A helical surface that mixes exposed hydrocarbon with rows of carboxylates poses an awkward problem: a binder has to cover the greasy parts without stranding the charges away from water. The target here, an HD domain-containing protein from a Planctomycetota bacterium, offers such a surface to a 65-residue minibinder.

Target: MESNQQNPQANEMANELAIELATELALNFHRGQRDADGDPYILHLMRVMLKCHSTSAKQAGLLHDILEDTSATEDDLIQAGICPNVTQSVKRLTRFAHIDYADYILALAEDPIAKEVKIADLEDNYAIGRVKYRSEHRLEDARRLERYILSHRFLSGHLQRTEYIEAMRLVGLA

Starting binder: RSRITREEFNEFADIFRRLAEASGGSNPRATRLIAELAAIFEAAYSSSSSHFAHPSDYDDDDDRA

In silico complex, binder last:
């Protein structure tokens, strides 16, 4: 990328304008949505964004559920001016209903932006201090948390691809 | 999900404050976003807080002993 890298103030403003745009989209499309604790969903998106380091990953973090959980379309992102790399990563972060979760994680792992976002997303969802205990759903919730742990270890480089595939298959049989 | 800390929210909001200042007069979008986000944060922060919360401190998580 060769645009204005020789001017740090212009580069910083361009980065901040890109984050402003992604924030406005997230606020508009997620308006009225709440997380499992009853907090506005935008607060989850902000925590994910803050865990990301690059401007592209911060944008994708704010937008990572927009195609999955709202009426927003890829065209809405393009028309708003979200750049193609970020839009592509958001698409890769979107899981359609028939897609096996392990296959979804394996595919997004090839995109460094999507990988960074998913790690941050899993960390926010896995935080033990916030995970709600639901006795009536405990087996389902335990299976979900196991998938998150395995996926986080794989994406973070602490579990090899073949080991991840086998572990996830075993969780699916349980 | 853990609650966003006041420091984390302020870091996020400072992005828009800088845009509002640097735009050569006004940036109505940044100003509106700051106001909307602040209202969302304060409503969520107040409803969940059972401990003393410091706007400038490093620790406002009421889950800690």
């Amino acid at each position: 990328m060769e645009s204005n890298q020789q001017n740090p103030q212009a580069n910083e403003m361009a980065n901040e304008l890109a984050i402003e745009l992604a924030t406005e989209l997230a606020l508009n499309f997620h308006r009225g949505q709440r997380d499992a604790d009853g907090d506005p969903y935008i607060l989850h998106l902000m925590r994910v964004m803050l865990k990301c380091h690059s401007t592209s990953a911060k944008q994708a973090g704010l937008l990572h559920d927009i195609l999955e959980d709202t009426s927003a379309t890829e065209d809405d992102l393009i028309q708003a001016g979200i750049c193609p790399n970020v839009t592509q990563s958001v698409k890769r972060l979107t899981r359609f209903a028939h897609i096996d979760y392990a296959d979804y994680i394996l595919a997004l792992a090839e995109d460094p932006i999507a990988k960074e976002v998913k790690i941050a997303d899993l960390e926010d969802n896995y935080a033990i201090g916030r995970v709600k205990y639901r006795s009536e759903h405990r087996l389902e919730d335990a299976r979900r948390l196991e998938r998150y742990i395995l996926s986080h270890r794989f994406l973070s480089g602490h579990l090899q691809r073949t080991e991840y595939i086998e572990a996830m298959r075993l969780v699916g049989l349980a | 999900r853990s609650r966003i800390t006041r420091e984390e929210f302020n870091e996020f909001a400072d992005i828009f404050r800088r845009l509002a200042e640097a735009s050569g007069g006004s940036n109505p979008r940044a100003t509106r976003l700051i106001a909307e986000l602040a209202a969302i944060f304060e409503a969520a922060y107040s409803s969940s807080s059972s401990h003393f919360a410091h706007p400038s401190d490093y620790d406002d998580d009421d889950d800690r002993a």

However plausible, all structures and binding effects here are computed, not measured. Target residues are labelled as such; all others are the binder's.

## Step 1: Two alanines

Checked in silico, p.Ala22Arg/p.Ala38Ser looks like an upgrade and is kept. On helix 1, Ala22 only grazes target Met13, whereas arginine lies against target Glu12 and Met13 and forms salt bridges with target Glu12 and Glu16. Position 38 makes no lasting contact either way, so charge pairing is the likelier explanation, though neither change is tested alone.

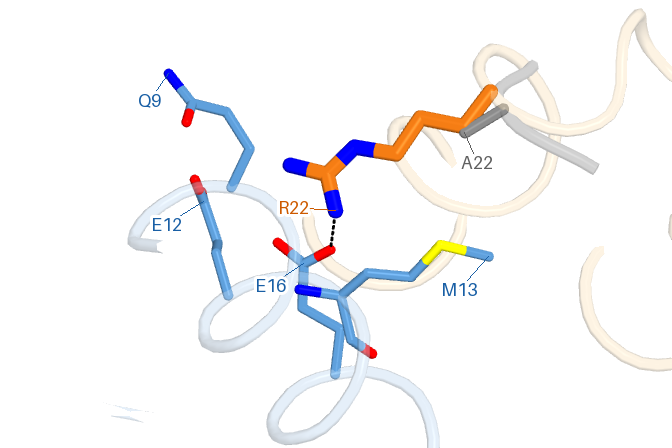
The p.Ala22Arg change near target Glu12, Met13 and Glu16, with the old side chain gray, the new orange and target residues blue. Dashes in these pictures mark polar contacts in a single prediction; the text follows the consensus of the predictions, so the two can differ.

## Step 2: Positions 2 and 8

If you make p.Ser2Leu/p.Glu8Gln, predicted binding goes up, and both changes carry forward. In the N-terminal loop, leucine rests against target Asp39, which serine hardly reaches, while Gln8 eases away from target Leu50. The added loop packing may outweigh that loss.

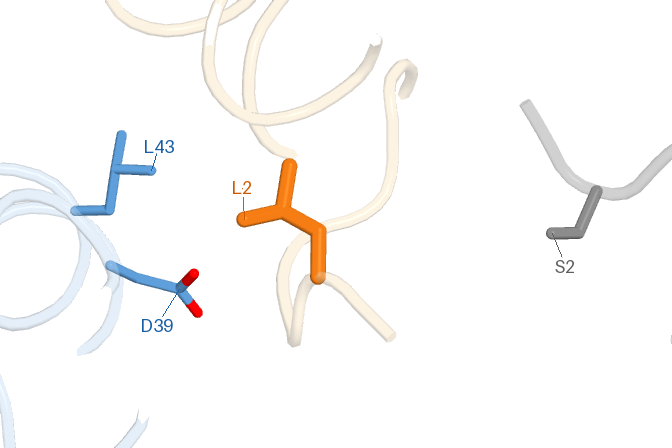
The p.Ser2Leu change beside target Asp39 and Leu43.

## Step 3: Along helix 1

Next to the best design so far, p.Gln8Leu/p.Leu19Met is predicted to bind far worse and is dropped. Leu8 finds target Arg47, but where Leu19 spans target Met13, Glu16, Leu17 and Glu20, methionine keeps only the last. Branched leucine probably fills that patch better.

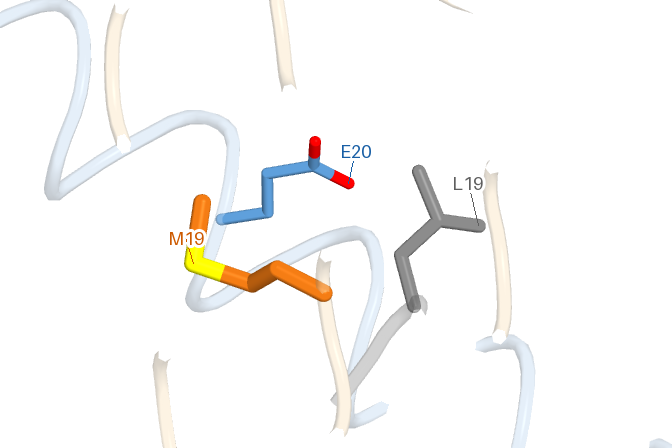
The p.Leu19Met change beside target Glu20.

## Step 4: Hydrophobic swaps

The p.Phe16Ile/p.Leu33Met/p.Leu37Phe variant is modelled to associate far less readily and is discarded. Together, the original residues cover target Glu20, Thr23, Glu24 and Leu27. The variant cannot be placed reliably, so there are no new contacts to read, but hydrophobicity alone seems insufficient here.

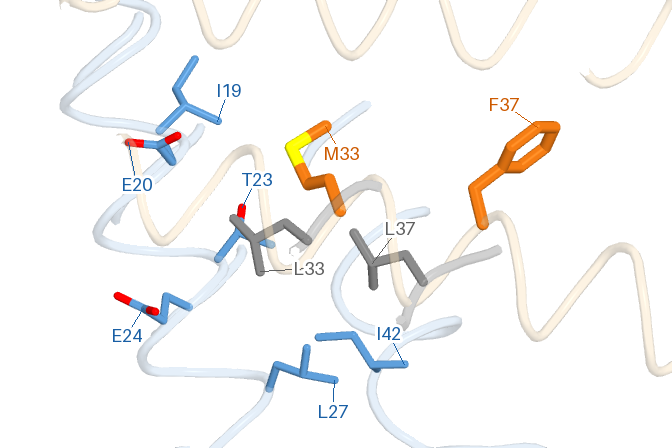
The p.Leu33Met/p.Leu37Phe changes laid onto the earlier pose, near target Thr23, Glu24 and Leu27.

## Step 5: Two lysines and a threonine

In silico, p.Arg22Lys/p.Glu36Lys/p.Leu37Thr looks like a large downgrade and is dropped. Lys22 keeps both salt bridges, and Thr37 still meets target Leu27. Lys36, however, loses glutamate's bridge to target Arg31, which makes the charge reversal a reasonable suspect.

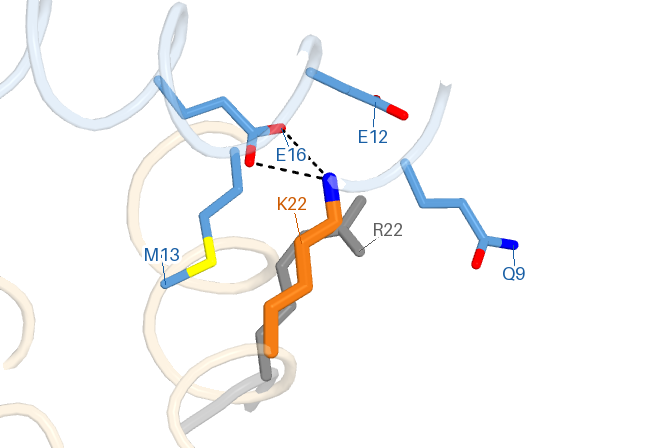
The p.Arg22Lys change near target Glu12, Met13 and Glu16.

## Step 6: Positions 16, 33 and 37

With p.Phe16Leu/p.Leu33Gly/p.Leu37His, expected binding falls sharply, and nothing is kept. No dependable pose emerges to replace the packing around target Thr23 and Leu27. Glycine removes a side chain and tends to loosen helices, while histidine adds polarity, so several causes are plausible.

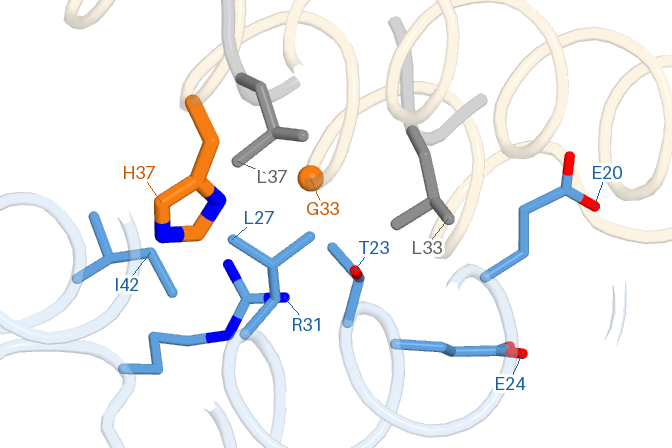
The p.Leu33Gly/p.Leu37His changes with target Glu20, Thr23, Glu24 and Leu27.

## Step 7: Two rings and an arginine

Against the best design so far, p.Phe9Tyr/p.Phe16Leu/p.Arg29Gln is predicted to bind far worse and is rejected. Tyr9 loses target Met46, Leu16 only skims the surface, and position 29 trades salt bridges with target Glu20 and Glu24 for hydrogen bonds to target Asn28 and Arg31. The binder sits differently altogether, so blame is hard to assign.

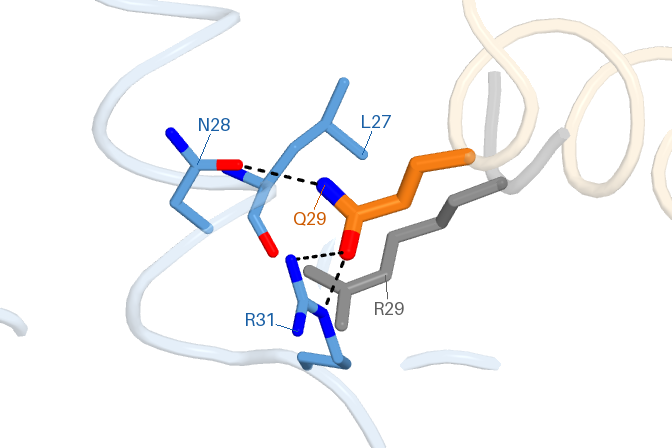
The p.Arg29Gln change near target Leu27, Asn28 and Arg31.

## Step 8: Beta-branched side chains

The p.Leu2Ile/p.Leu19Val variant is computed to associate less readily and is dropped. Position 2 moves from target Asp39 to target Ala127, and Val19 retains only target Glu16. As with methionine, replacing Leu19 shrinks its footprint, which may explain the decline.

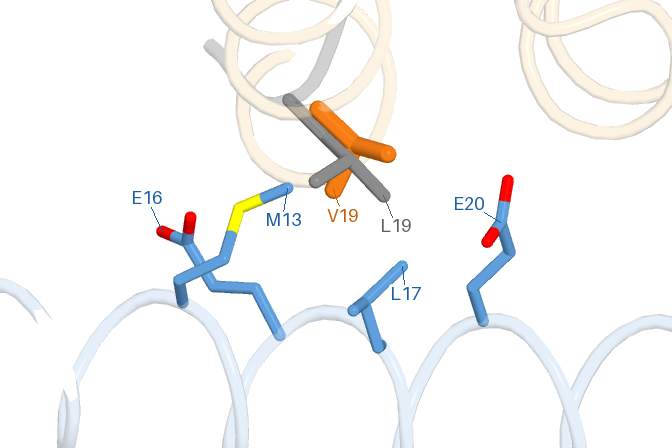
The p.Leu19Val change with target Met13, Glu16, Leu17 and Glu20.

## Step 9: Positions 3, 12 and 18

Checked computationally, p.Arg3Ile/p.Phe12Leu/p.Arg18Gln looks like a major downgrade and is discarded. Phe12 reaches target Thr23, Met46, Met49 and Leu62, whereas leucine manages target Met46 and Leu50. The salt bridges from Arg3 to target Asp124 and from Arg18 to target Glu16 also vanish, so both packing and charge could contribute.

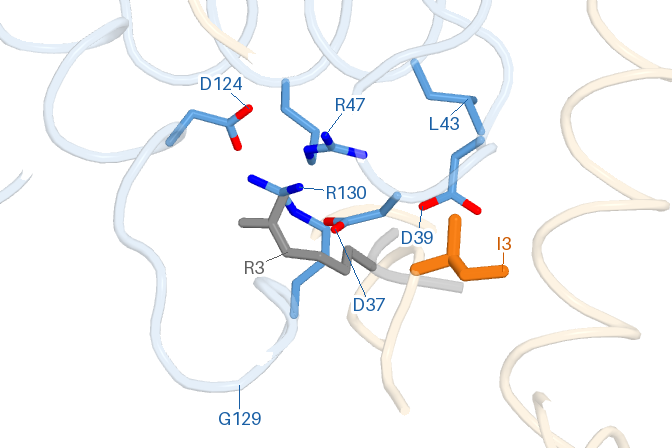
The p.Arg3Ile change among target Asp39, Arg47, Asp124 and Arg130.

## Step 10: The N-terminal loop

Make p.Arg3Tyr/p.Ile4Val and predicted binding stays about put, so the best design so far stands. Tyr3 gives up the bridge to target Asp124, but escapes the like charges of target Arg47 and Arg130 and hydrogen-bonds to the backbone of target Gly129. Val4 keeps target Met46 and adds target Leu43 and Arg47. Gains and losses may cancel.

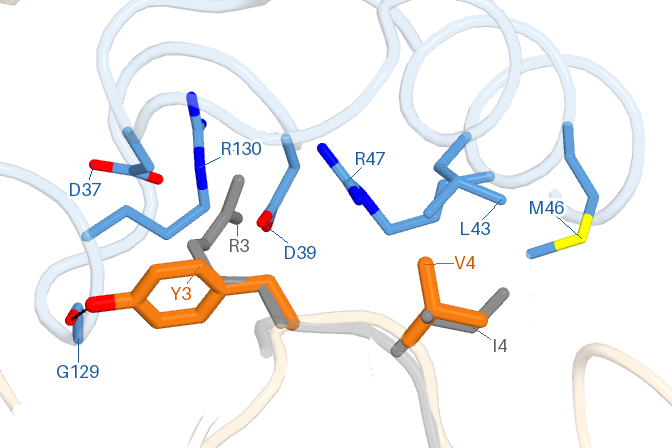
The p.Arg3Tyr/p.Ile4Val changes near target Met46, Arg47, Gly129 and Arg130.

## Step 11: Positions 4 and 29

Beside the best design so far, p.Ile4Val/p.Arg29Gln binds far worse in the model and is dropped. Val4 makes the same contacts as in the previous step, so suspicion falls on Gln29, which loses arginine's salt bridges and most of its packing against target Glu20 and Glu24.

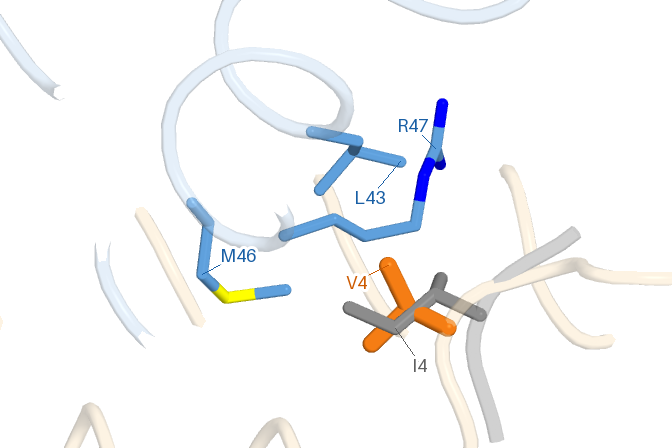
The p.Ile4Val change beside target Leu43, Met46 and Arg47.

## Step 12: Leucine, proline and methionine

The p.Ala13Leu/p.Ile15Pro/p.Arg29Met variant is predicted to associate more readily and becomes the best design so far. Met29 forms no salt bridges, yet unlike glutamine it stays packed against target Glu20 and Glu24, suggesting that coverage can stand in for charge. Leu13 has no stable target contact, and Pro15, an unusual residue within a helix, keeps target Glu16 but loses target Ile19. As the pose adjusts, Leu2 gains target Leu43 and Phe12 gains target Leu50. No single change can claim the credit.

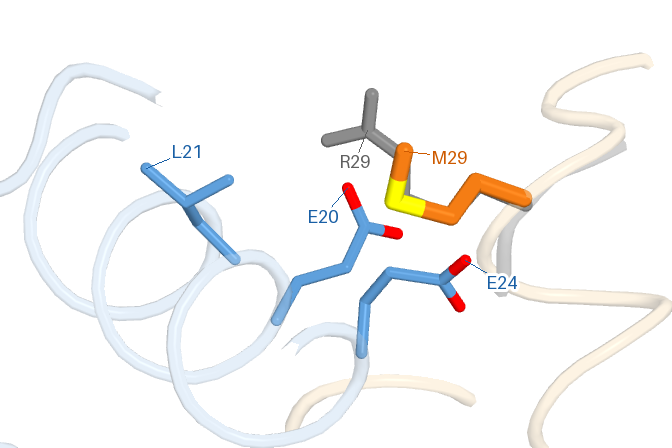
The p.Arg29Met change beside target Glu20, Leu21 and Glu24.

## Step 13: Helix 1 and the C-terminus

In silico, p.Glu11Tyr/p.Arg18His/p.Ala65Thr looks like a wash and is not adopted. Tyr11 leans on target Leu50 as glutamate does, and position 65 stays uninvolved. His18 replaces bridges to target Glu12 and Glu16 with a hydrogen bond to the latter, apparently an adequate exchange.

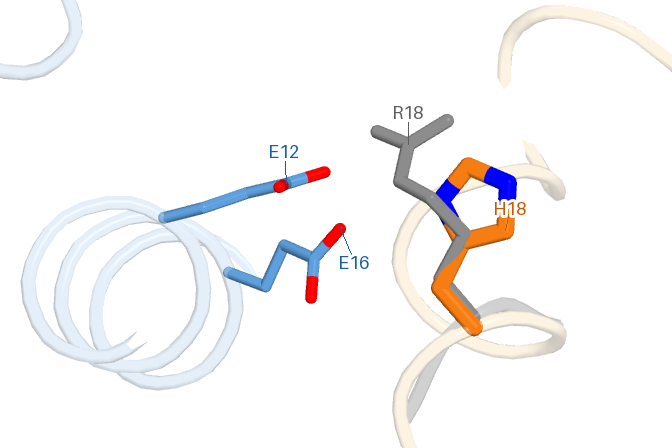
The p.Arg18His change near target Glu12 and Glu16.

## Step 14: Positions 30, 40 and 61

If you introduce p.Ala30Glu/p.Ile40Val/p.Asp61Thr, computed binding goes down, and the changes are dropped. Ala30 offers a backbone hydrogen bond to target Glu20, whereas glutamate crowds that residue with a like charge, a probable penalty. Val40 still meets target Pro40, and Thr61 loses only a glancing contact.

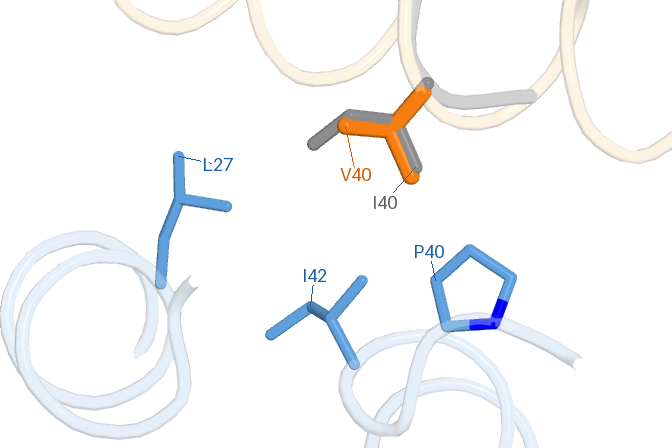
The p.Ile40Val change with target Leu27, Pro40 and Ile42.

## Step 15: Neighbors on helix 2

Compared with the best design so far, p.Arg32Trp/p.Leu33His is expected to bind far worse and is rejected. Trp32 forfeits the salt bridge to target Glu24 and finds no other partner. His33 hydrogen-bonds to target Glu20 but abandons leucine's packing on target Thr23, seemingly a poor trade.

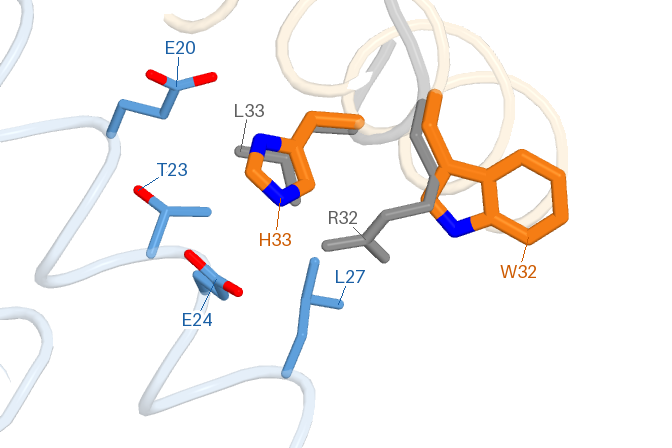
The p.Arg32Trp/p.Leu33His changes near target Glu20, Thr23 and Glu24.

## Step 16: Smaller side chains

The p.Arg18Ser/p.Ala53Gly variant is modelled to associate about as readily as the best design so far, which stays. Ser18 hydrogen-bonds to target Glu16, and Gly53 sheds a marginal contact with target Ala36. Again, the salt bridges of Arg18 appear dispensable.

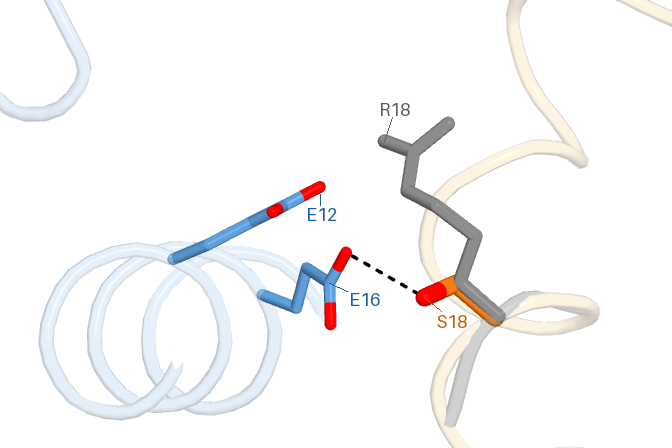
The p.Arg18Ser change near target Glu12 and Glu16.

## Step 17: Two leucines

By calculation, p.Pro15Leu/p.Ile40Leu looks like a downgrade and is dropped. Leu15 recovers target Ile19, but Phe16 loses it and Phe12 slips off target Leu62. Leu40 merely brushes target Pro40, where isoleucine sits snugly. The local gain probably fails to offset looser packing elsewhere.

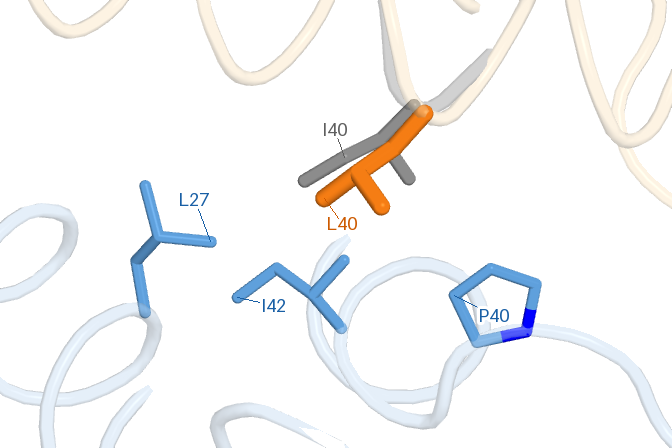
The p.Ile40Leu change with target Leu27, Pro40 and Ile42.

## Step 18: Positions 22 and 63

With p.Arg22Lys/p.Asp63Phe, predicted binding holds roughly level, and neither change is kept. Lys22 retains target Met13 and the bridge to target Glu16 while losing target Glu12. In the tail, Phe63 lets go of target Arg95. Lysine's tolerance here suggests that the damage in step 5 comes from position 36, 37 or both.

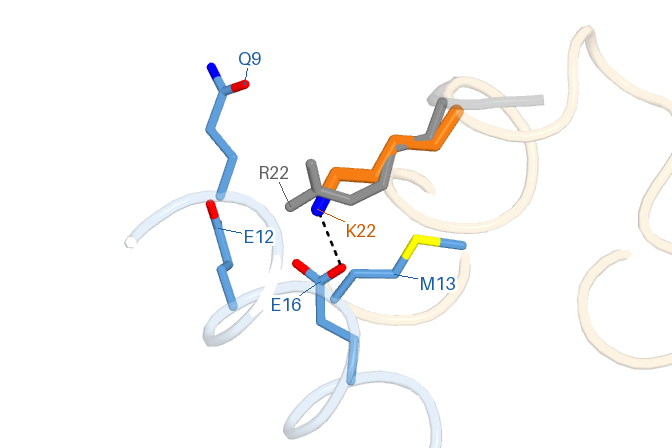
The p.Arg22Lys change beside target Gln9, Glu12, Met13 and Glu16.

## What the target wants

The overall best is the step 12 design, which also carries the changes from steps 1 and 2. It is predicted to bind far better than the start, with a confidently modelled interface.

Final binder: RLRITREQFNEFLDPFRRLAERSGGSNPMATRLIAELSAIFEAAYSSSSSHFAHPSDYDDDDDRA

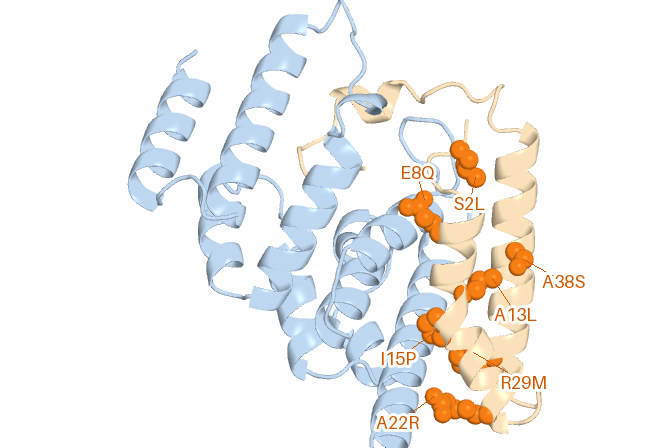
The final complex, with the target pale blue, the binder pale orange and side chains that differ from the start as orange spheres.

The predictions favor a closely fitted hydrophobic face: aromatic Phe12 against target Met46, Met49 and Leu62, Leu19 across target Glu16, Leu17 and Glu20, and Phe16, Leu33 and Leu37 around target Thr23 and Leu27. Leu2, Phe9, Met29 and Ile40 extend that cover. At the rim, they favor a long cation at 22, Arg32 opposite target Glu24, and Glu36 opposite target Arg31, while position 18 accepts smaller polar residues.

They disfavor shrinking or reshaping the central hydrophobic residues, making them polar, putting glutamine at 29, and placing an acid at 30 or a base at 36 against like charges. Because every step combines changes, each of these preferences remains an inference.